The target is a TusA family sulfurtransferase from Thermoprotei. The site is a mostly helical surface, with one stretch presenting a mixture of charged and polar side chains and another a hydrophobic patch beside a lysine. Every structure and binding effect here, however plausible, is computed rather than measured.

Target sequence: MCSEEVDLRYTPISCTSHPVVRLRNVIGSLVERGVREVRVFFKAEDIPEDIMKLFLSKHGYLVKESRRLDDGSLMFIARREM

Starting antibody Fv: VH: EVQLQESGAELMKPGASVKISCKATGYTYTDYITEWIKQRPGHSLEWIGEIYSTASYAYYNEKVKGKVTFTADASSNTAYMQLSSLTSEDSAVYYCARVGRGKTYWGQGTTLTVSS VL: DIELTQSPATLSVTPGDSVSLSCRASQSVYSNLHWYQQKSHESPRLLIKYTKVRDSGIPSRFSGSGSGTDFTLSINSVETEDFGVYFCQQESGITYTFGGGTKLDIK

Structure prediction before any mutation:
Amino acid sequence: MCSEEVDLRYTPISCTSHPVVRLRNVIGSLVERGVREVRVFFKAEDIPEDIMKLFLSKHGYLVKESRRLDDGSLMFIARREM
Amino acid sequence: EVQLQESGAELMKPGASVKISCKATGYTYTDYITEWIKQRPGHSLEWIGEIYSTASYAYYNEKVKGKVTFTADASSNTAYMQLSSLTSEDSAVYYCARVGRGKTYWGQGTTLTVSS
Amino acid sequence: DIELTQSPATLSVTPGDSVSLSCRASQSVYSNLHWYQQKSHESPRLLIKYTKVRDSGIPSRFSGSGSGTDFTLSINSVETEDFGVYFCQQESGITYTFGGGTKLDIK
Repeated sequence: MCSEEVDLRYTPISCTSHPVVRLRNVIGSLVERGVREVRVFFKAEDIPEDIMKLFLSKHGYLVKESRRLDDGSLMFIARREM
Repeated sequence: EVQLQESGAELMKPGASVKISCKATGYTYTDYITEWIKQRPGHSLEWIGEIYSTASYAYYNEKVKGKVTFTADASSNTAYMQLSSLTSEDSAVYYCARVGRGKTYWGQGTTLTVSS
Repeated sequence: DIELTQSPATLSVTPGDSVSLSCRASQSVYSNLHWYQQKSHESPRLLIKYTKVRDSGIPSRFSGSGSGTDFTLSINSVETEDFGVYFCQQESGITYTFGGGTKLDIK
């Protein structure tokens, strides 16, 4: 069982990609590779919690755990139902 | 049983506005993403945009900015797409689709005819 | 916008034949490439998501492959219910786009 991390909190200063676009590309790759567990780090101001849950569910990942980190950002642990 | 029921065919004049509905049954509308797709006769599919839940969190195709507005009514479990300033290029079949966990479902399509 | 070019435009086959439909993107769409089927006077139906993952209820004779810019939908042993138009769609860019379609006709 593979577990992968996706950290949306860090964007290169020259990058103009919308966080949702970056998330689409990463998650699509994970689904293709059959990754069963993902840990997503994000700021609620960038992507609201409910929107992140819907997005992950679209890709077959159910959020099983949510944690608030020391810097106020969030981490979701989501698992693919198969 | 999951079903998306779209409103009936519309015959409109140029310059008018129309609101197309997509009523969901068998699931709660706010638990999924709704996609809106346009198809002109003999043409491919064209993505109009998507809305996450009933929130104002939506993404529109840049080409339809200012023409299309998504809304929703939680009490009736229905999504809406309004098109304004209609032209003949808006004549098409319009689909709503539910995407999210599990199978993808499509509405039956709403035919819009814009003629003078 | 990311352009998707499908080839061939029309493919005529006899039931039982195996076929491959091509979709080429103008820039990398990573694995965010999906395939839809649309029969005459019907709503589109999702077949394959994320390059190679069949949607629920899709027969195993449908499979997808490719990555980046070059993608293929394969149908092993075409059945009479498979005739129709097949579209590829990308969800990598801000604007999702569809290919022009490949019509699968009976010979």

Numbering runs sequentially along each chain, without an antibody scheme. Binder residues are marked heavy or light; unmarked ones are the target's. Initially, the heavy chain covers I51, L54 and F55, the light chain lies along R24 to E32, and both surround K58. Each mutant is compared with the baseline, the best design so far.

## Heavy position 100

Heavy G100Q leaves predicted affinity about the same. This CDR-H3 glycine only brushes S57 and K58, and glutamine merely grazes S57, so its amide finds no steady partner. The baseline stays.

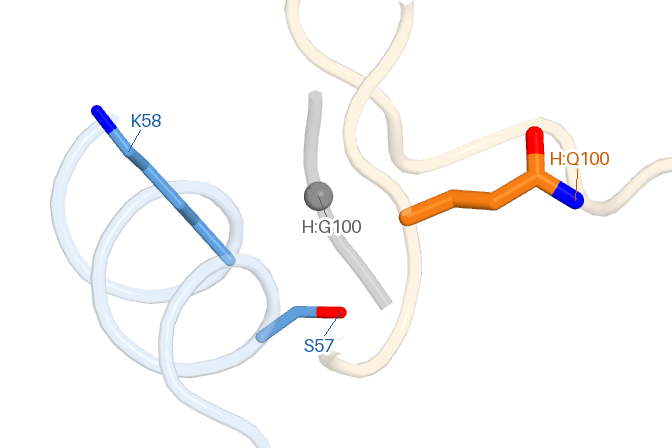
Heavy G100Q near S57 and K58, with the old side chain gray, the new one orange and target residues blue. Here and below, any dashes link polar atoms that lie close in one sampled model; the text counts only contacts that most of the models share.

## Heavy positions 53, 59 and 99

Heavy S53D+Y59A+V99L ranks far worse. Heavy S53 and heavy Y59 were marginal contacts, while heavy V99 rested against K58. Leucine might crowd that lysine, but the mutant cannot be placed reliably on the target, and no single change can be blamed.

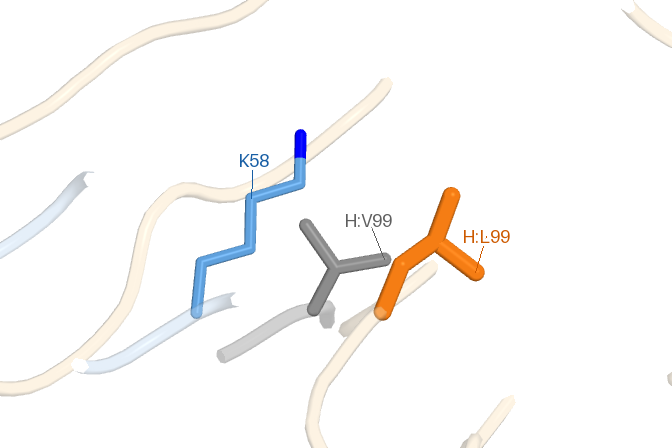
Heavy V99L beside K58.

## Heavy position 52

With heavy Y52L, predicted affinity is lower. The CDR-H2 tyrosine spans I51, L54 and F55. Leucine is hydrophobic too, but probably cannot cover the patch as a broad ring does; the mutant's binding geometry is too uncertain to check.

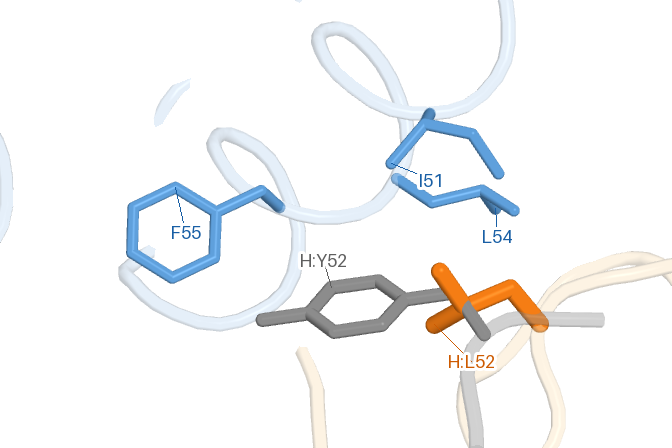
Heavy Y52L with I51, L54 and F55.

## Heavy position 100

Heavy G100H ranks about level with the baseline. Histidine makes no lasting contact where glycine skimmed S57 and K58. As with glutamine, the position seems to have room for a side chain but little to offer it.

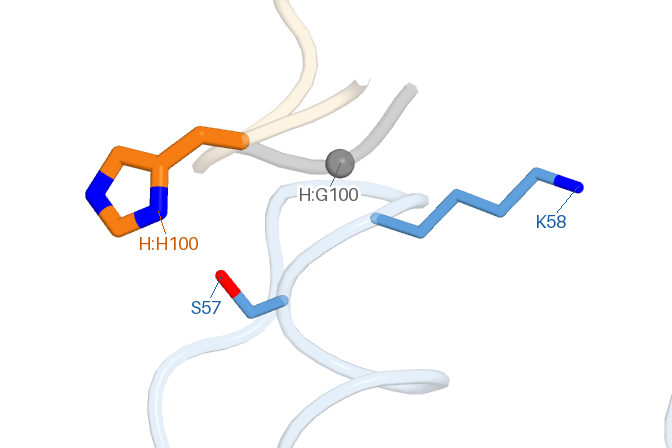
Heavy G100H near S57 and K58.

## Heavy position 101 and light position 30

Heavy R101I + light Y30G makes little difference to predicted affinity. Isoleucine gives up arginine's salt bridge to E81 but keeps the backbone hydrogen bond with S57 and the contact with L62. Glycine loses tyrosine's contact with N25. Both lost interactions may be dispensable, although a new salt bridge from light K52 to E32 could be compensating.

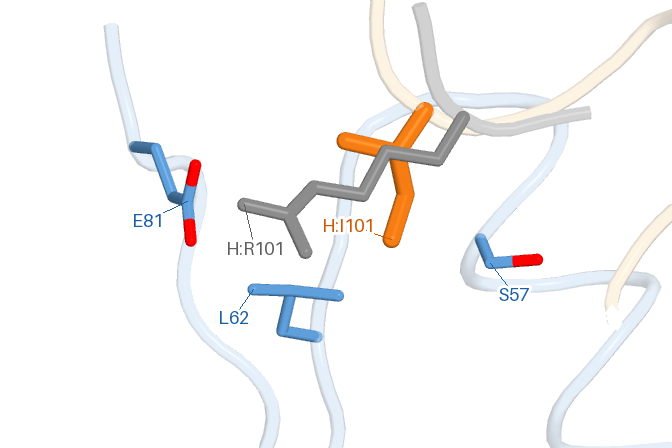
Heavy R101I with S57, L62 and E81.

## Heavy positions 31 and 33

Heavy D31G+I33V ranks better and becomes the baseline. In CDR-H1, glycine remains peripheral, like the aspartate, while valine keeps isoleucine's contact with K58 but not L54. Heavy G102 gains a backbone hydrogen bond with S57 and heavy A55 meets I51, though light E91 loses its salt bridge to K58. Smaller residues may let the heavy chain settle more comfortably, but the two changes share the credit.

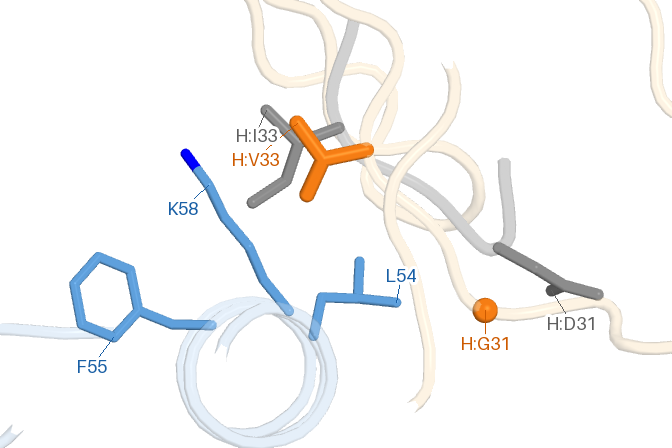
Heavy I33V and D31G with L54, F55 and K58.

## Heavy position 52

Predicted affinity is far lower for heavy Y52R, and no dependable bound arrangement emerges. A flexible, charged side chain replaces the ring over I51, L54 and F55. Together with the leucine result, this suggests the patch needs a broad, largely nonpolar surface.

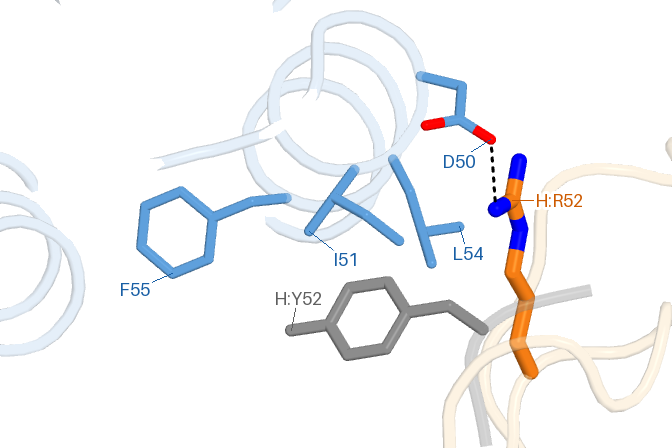
Heavy Y52R with D50, I51, L54 and F55.

## Light position 92

Light S92T gives higher predicted affinity and is carried forward. Curiously, threonine only grazes N25, to which serine hydrogen-bonded. However, the light G93 backbone now bonds to N25, light N32 trades a bond to N25 for one to the G28 backbone, and light E91 regains K58. The branched side chain may steady CDR-L3 in a shape that helps its neighbors.

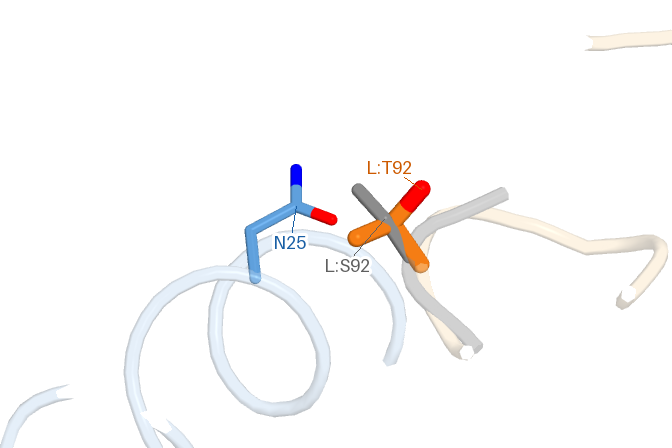
Light S92T beside N25.

## Light position 96

Light Y96W ranks far worse. Tyrosine both lies against R24 and hydrogen-bonds to it; tryptophan does neither and just brushes K58. The bulkier ring, lacking a hydroxyl, apparently fits poorly here, and new contacts from light I94 do not make up for it.

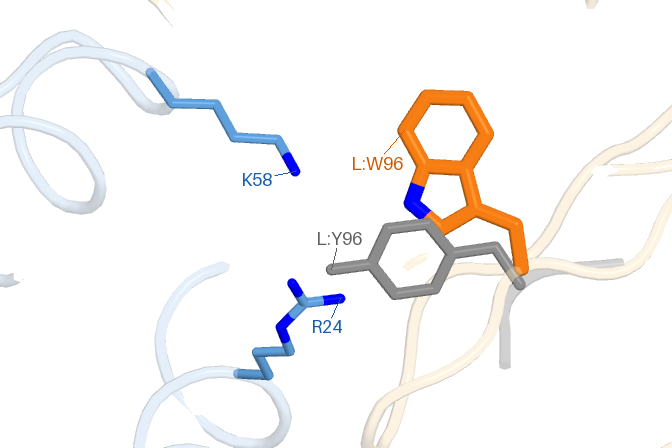
Light Y96W with R24 and K58.

## Heavy position 55 and light position 51

Predicted affinity hardly moves with heavy A55S + light T51I. Serine loosens alanine's contact with I51, while light position 51 stays at the fringe of E32. Heavy V33 picks up L54, and light S31 picks up G28 and S29, so gains and losses may cancel. Neither change is kept.

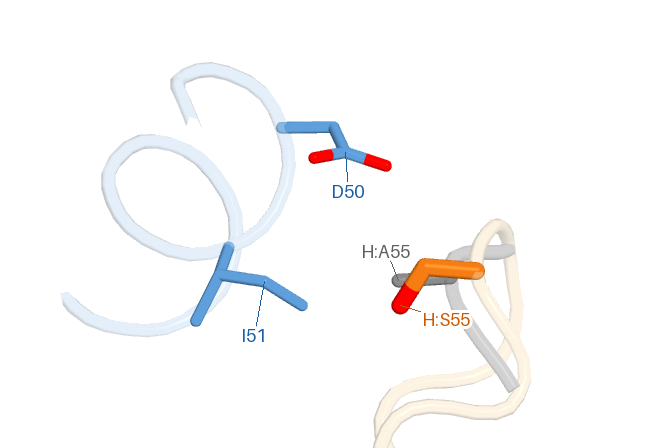
Heavy A55S near D50 and I51.

## Light positions 30 and 50

Light Y30V+Y50V has far lower predicted affinity. Valine at light 30 mostly lets go of N25. At light 50, valine still meets G28, V31 and E32 but loses both packing and a hydrogen bond with H59. Since the earlier mutant with light Y30G held level, losing H59 is the likelier cause.

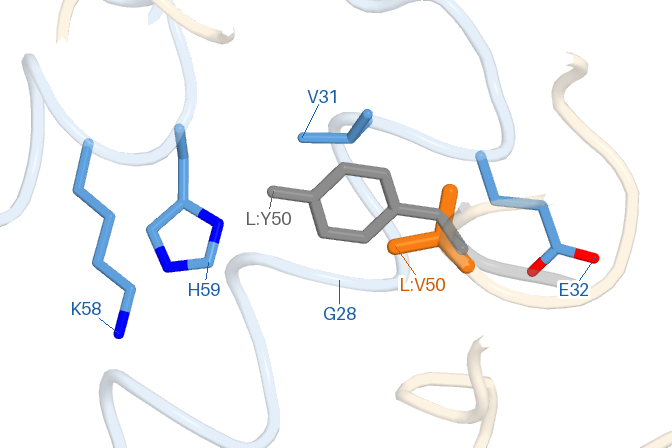
Light Y50V with G28, V31, E32, K58 and H59.

## Heavy position 35 and light positions 31 and 50

Heavy E35S + light S31H+Y50F ranks far below the baseline. Each change removes a polar interaction: the heavy E35 salt bridge to K58, the light S31 hydrogen bond to E32, and the light Y50 hydrogen bond to H59. Phenylalanine still touches G28, V31 and H59, so packing alone seems insufficient, but the costs cannot be separated.

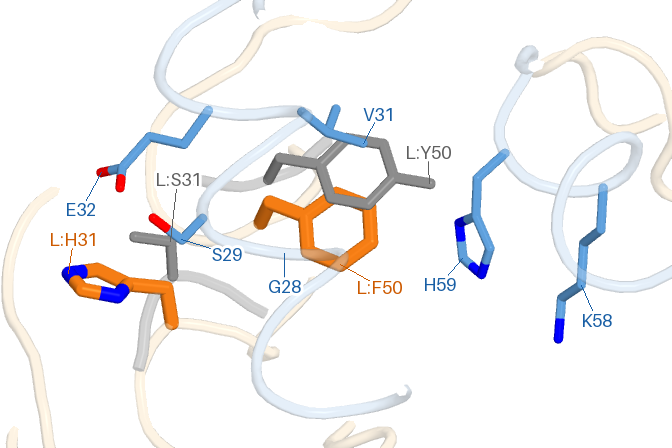
Light Y50F and S31H with G28, S29, V31, E32, K58 and H59.

## Light position 30

For light Y30F, the ranking is essentially unchanged. Phenylalanine rests against N25 just as tyrosine does, suggesting that this hydroxyl contributes little. The baseline keeps tyrosine.

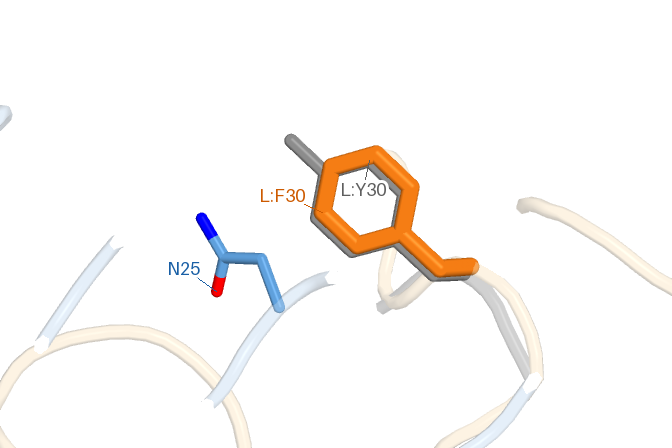
Light Y30F beside N25.

## Heavy position 59 and light positions 51 and 53

Heavy Y59P + light T51I+V53I ranks better, making it the new baseline. Heavy 59 and light 51 remain marginal contacts, but the longer isoleucine at light 53 now sits against V31, which valine scarcely reached. Light T92 also gains a hydrogen bond to N25, and light S31 meets G28 and S29. The added hydrophobic contact is a plausible contributor, though no mutant isolates it.

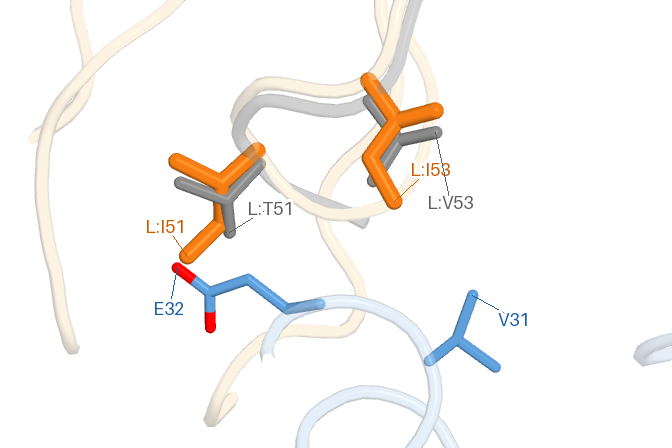
Light V53I and T51I with V31 and E32.

## Heavy position 101 and light positions 30 and 51

With heavy R101G + light Y30R+I51P, predicted affinity is far lower. Glycine loses arginine's contacts with L62 and E81 and its backbone bonds to S57; heavy G102 loses its S57 bond too. Light R30 still meets N25, while light P51 loses a faint contact with E32. Unlike the earlier isoleucine, glycine may leave CDR-H3 too flexible, though proline could also distort CDR-L2.

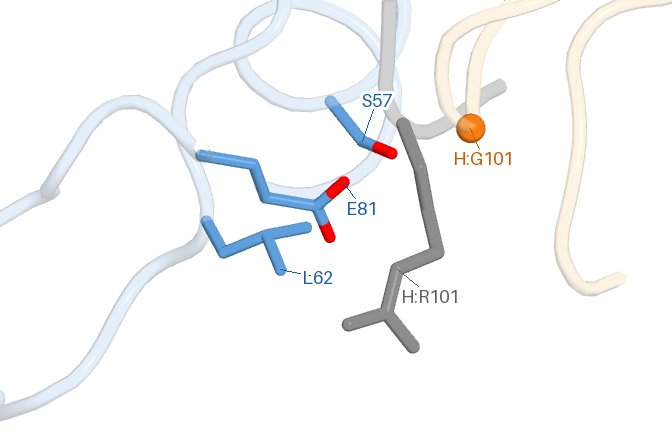
Heavy R101G with S57, L62 and E81.

## Heavy positions 32, 52 and 59

Heavy Y32V+Y52L+P59E ranks far worse. Heavy 32 stays marginal, and glutamate at heavy 59 loses proline's slight contact with R24. Leucine at heavy 52 reaches I51 and L54 but misses F55. That fits its earlier result, although the other changes may add to the loss.

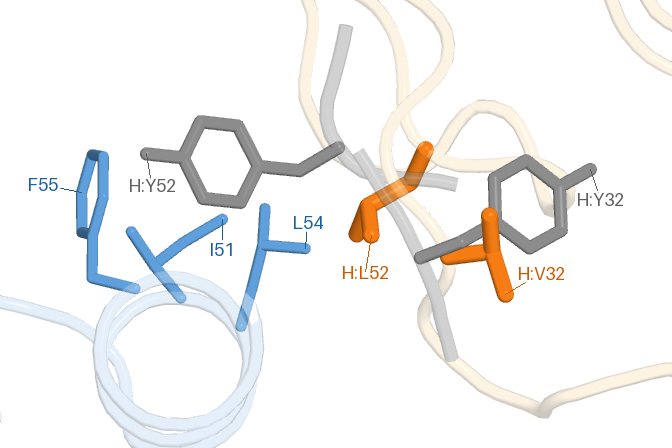
Heavy Y52L and Y32V with I51, L54 and F55.

## Heavy position 33

Heavy V33M leaves predicted affinity far lower. Methionine retains valine's contact with K58 but not L54. Heavy Y52 also loses F55, and heavy E50 loses its salt bridge to R24, suggesting that the longer side chain disturbs its neighbors.

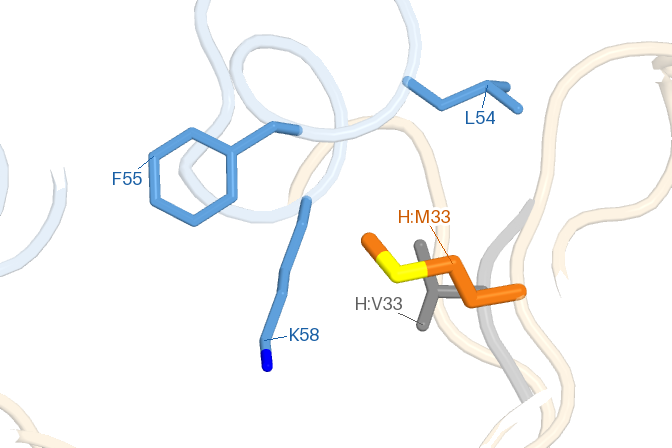
Heavy V33M with L54, F55 and K58.

## What the predictions favor

The best design carries heavy D31G+I33V+Y59P and light T51I+V53I+S92T. It ranks far better than the start, with moderate confidence in its modelled interface.

Final sequence: VH: EVQLQESGAELMKPGASVKISCKATGYTYTGYVTEWIKQRPGHSLEWIGEIYSTASYAPYNEKVKGKVTFTADASSNTAYMQLSSLTSEDSAVYYCARVGRGKTYWGQGTTLTVSS VL: DIELTQSPATLSVTPGDSVSLSCRASQSVYSNLHWYQQKSHESPRLLIKYIKIRDSGIPSRFSGSGSGTDFTLSINSVETEDFGVYFCQQETGITYTFGGGTKLDIK

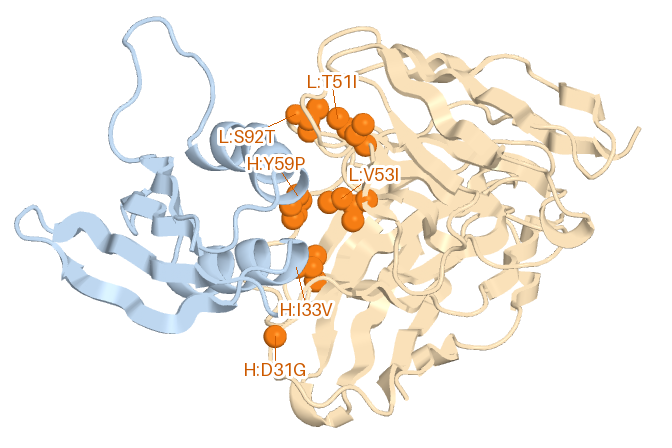
The final complex, with the target pale blue, the binder pale orange and side chains that differ from the start as orange spheres.

The predictions favor tyrosine at heavy 52 to span I51, L54 and F55, and at light 96 to engage R24. Compact valine suits heavy 33, and threonine suits light 92.

Evidence from combined changes also supports tyrosine at light 50 to reach H59, isoleucine at light 53 against V31, and a substantial side chain at heavy 101 to meet L62 while the loop's backbone bonds to S57. The best model surrounds K58 with acidic heavy E35, heavy E50 and light E91, though none is tested alone. Heavy 100 and light 30 appear more forgiving.

The changes to avoid are leucine or arginine at heavy 52, methionine at heavy 33 and tryptophan at light 96. Glycine at heavy 101 and removal of the polar links to K58, H59 and E32 also look risky.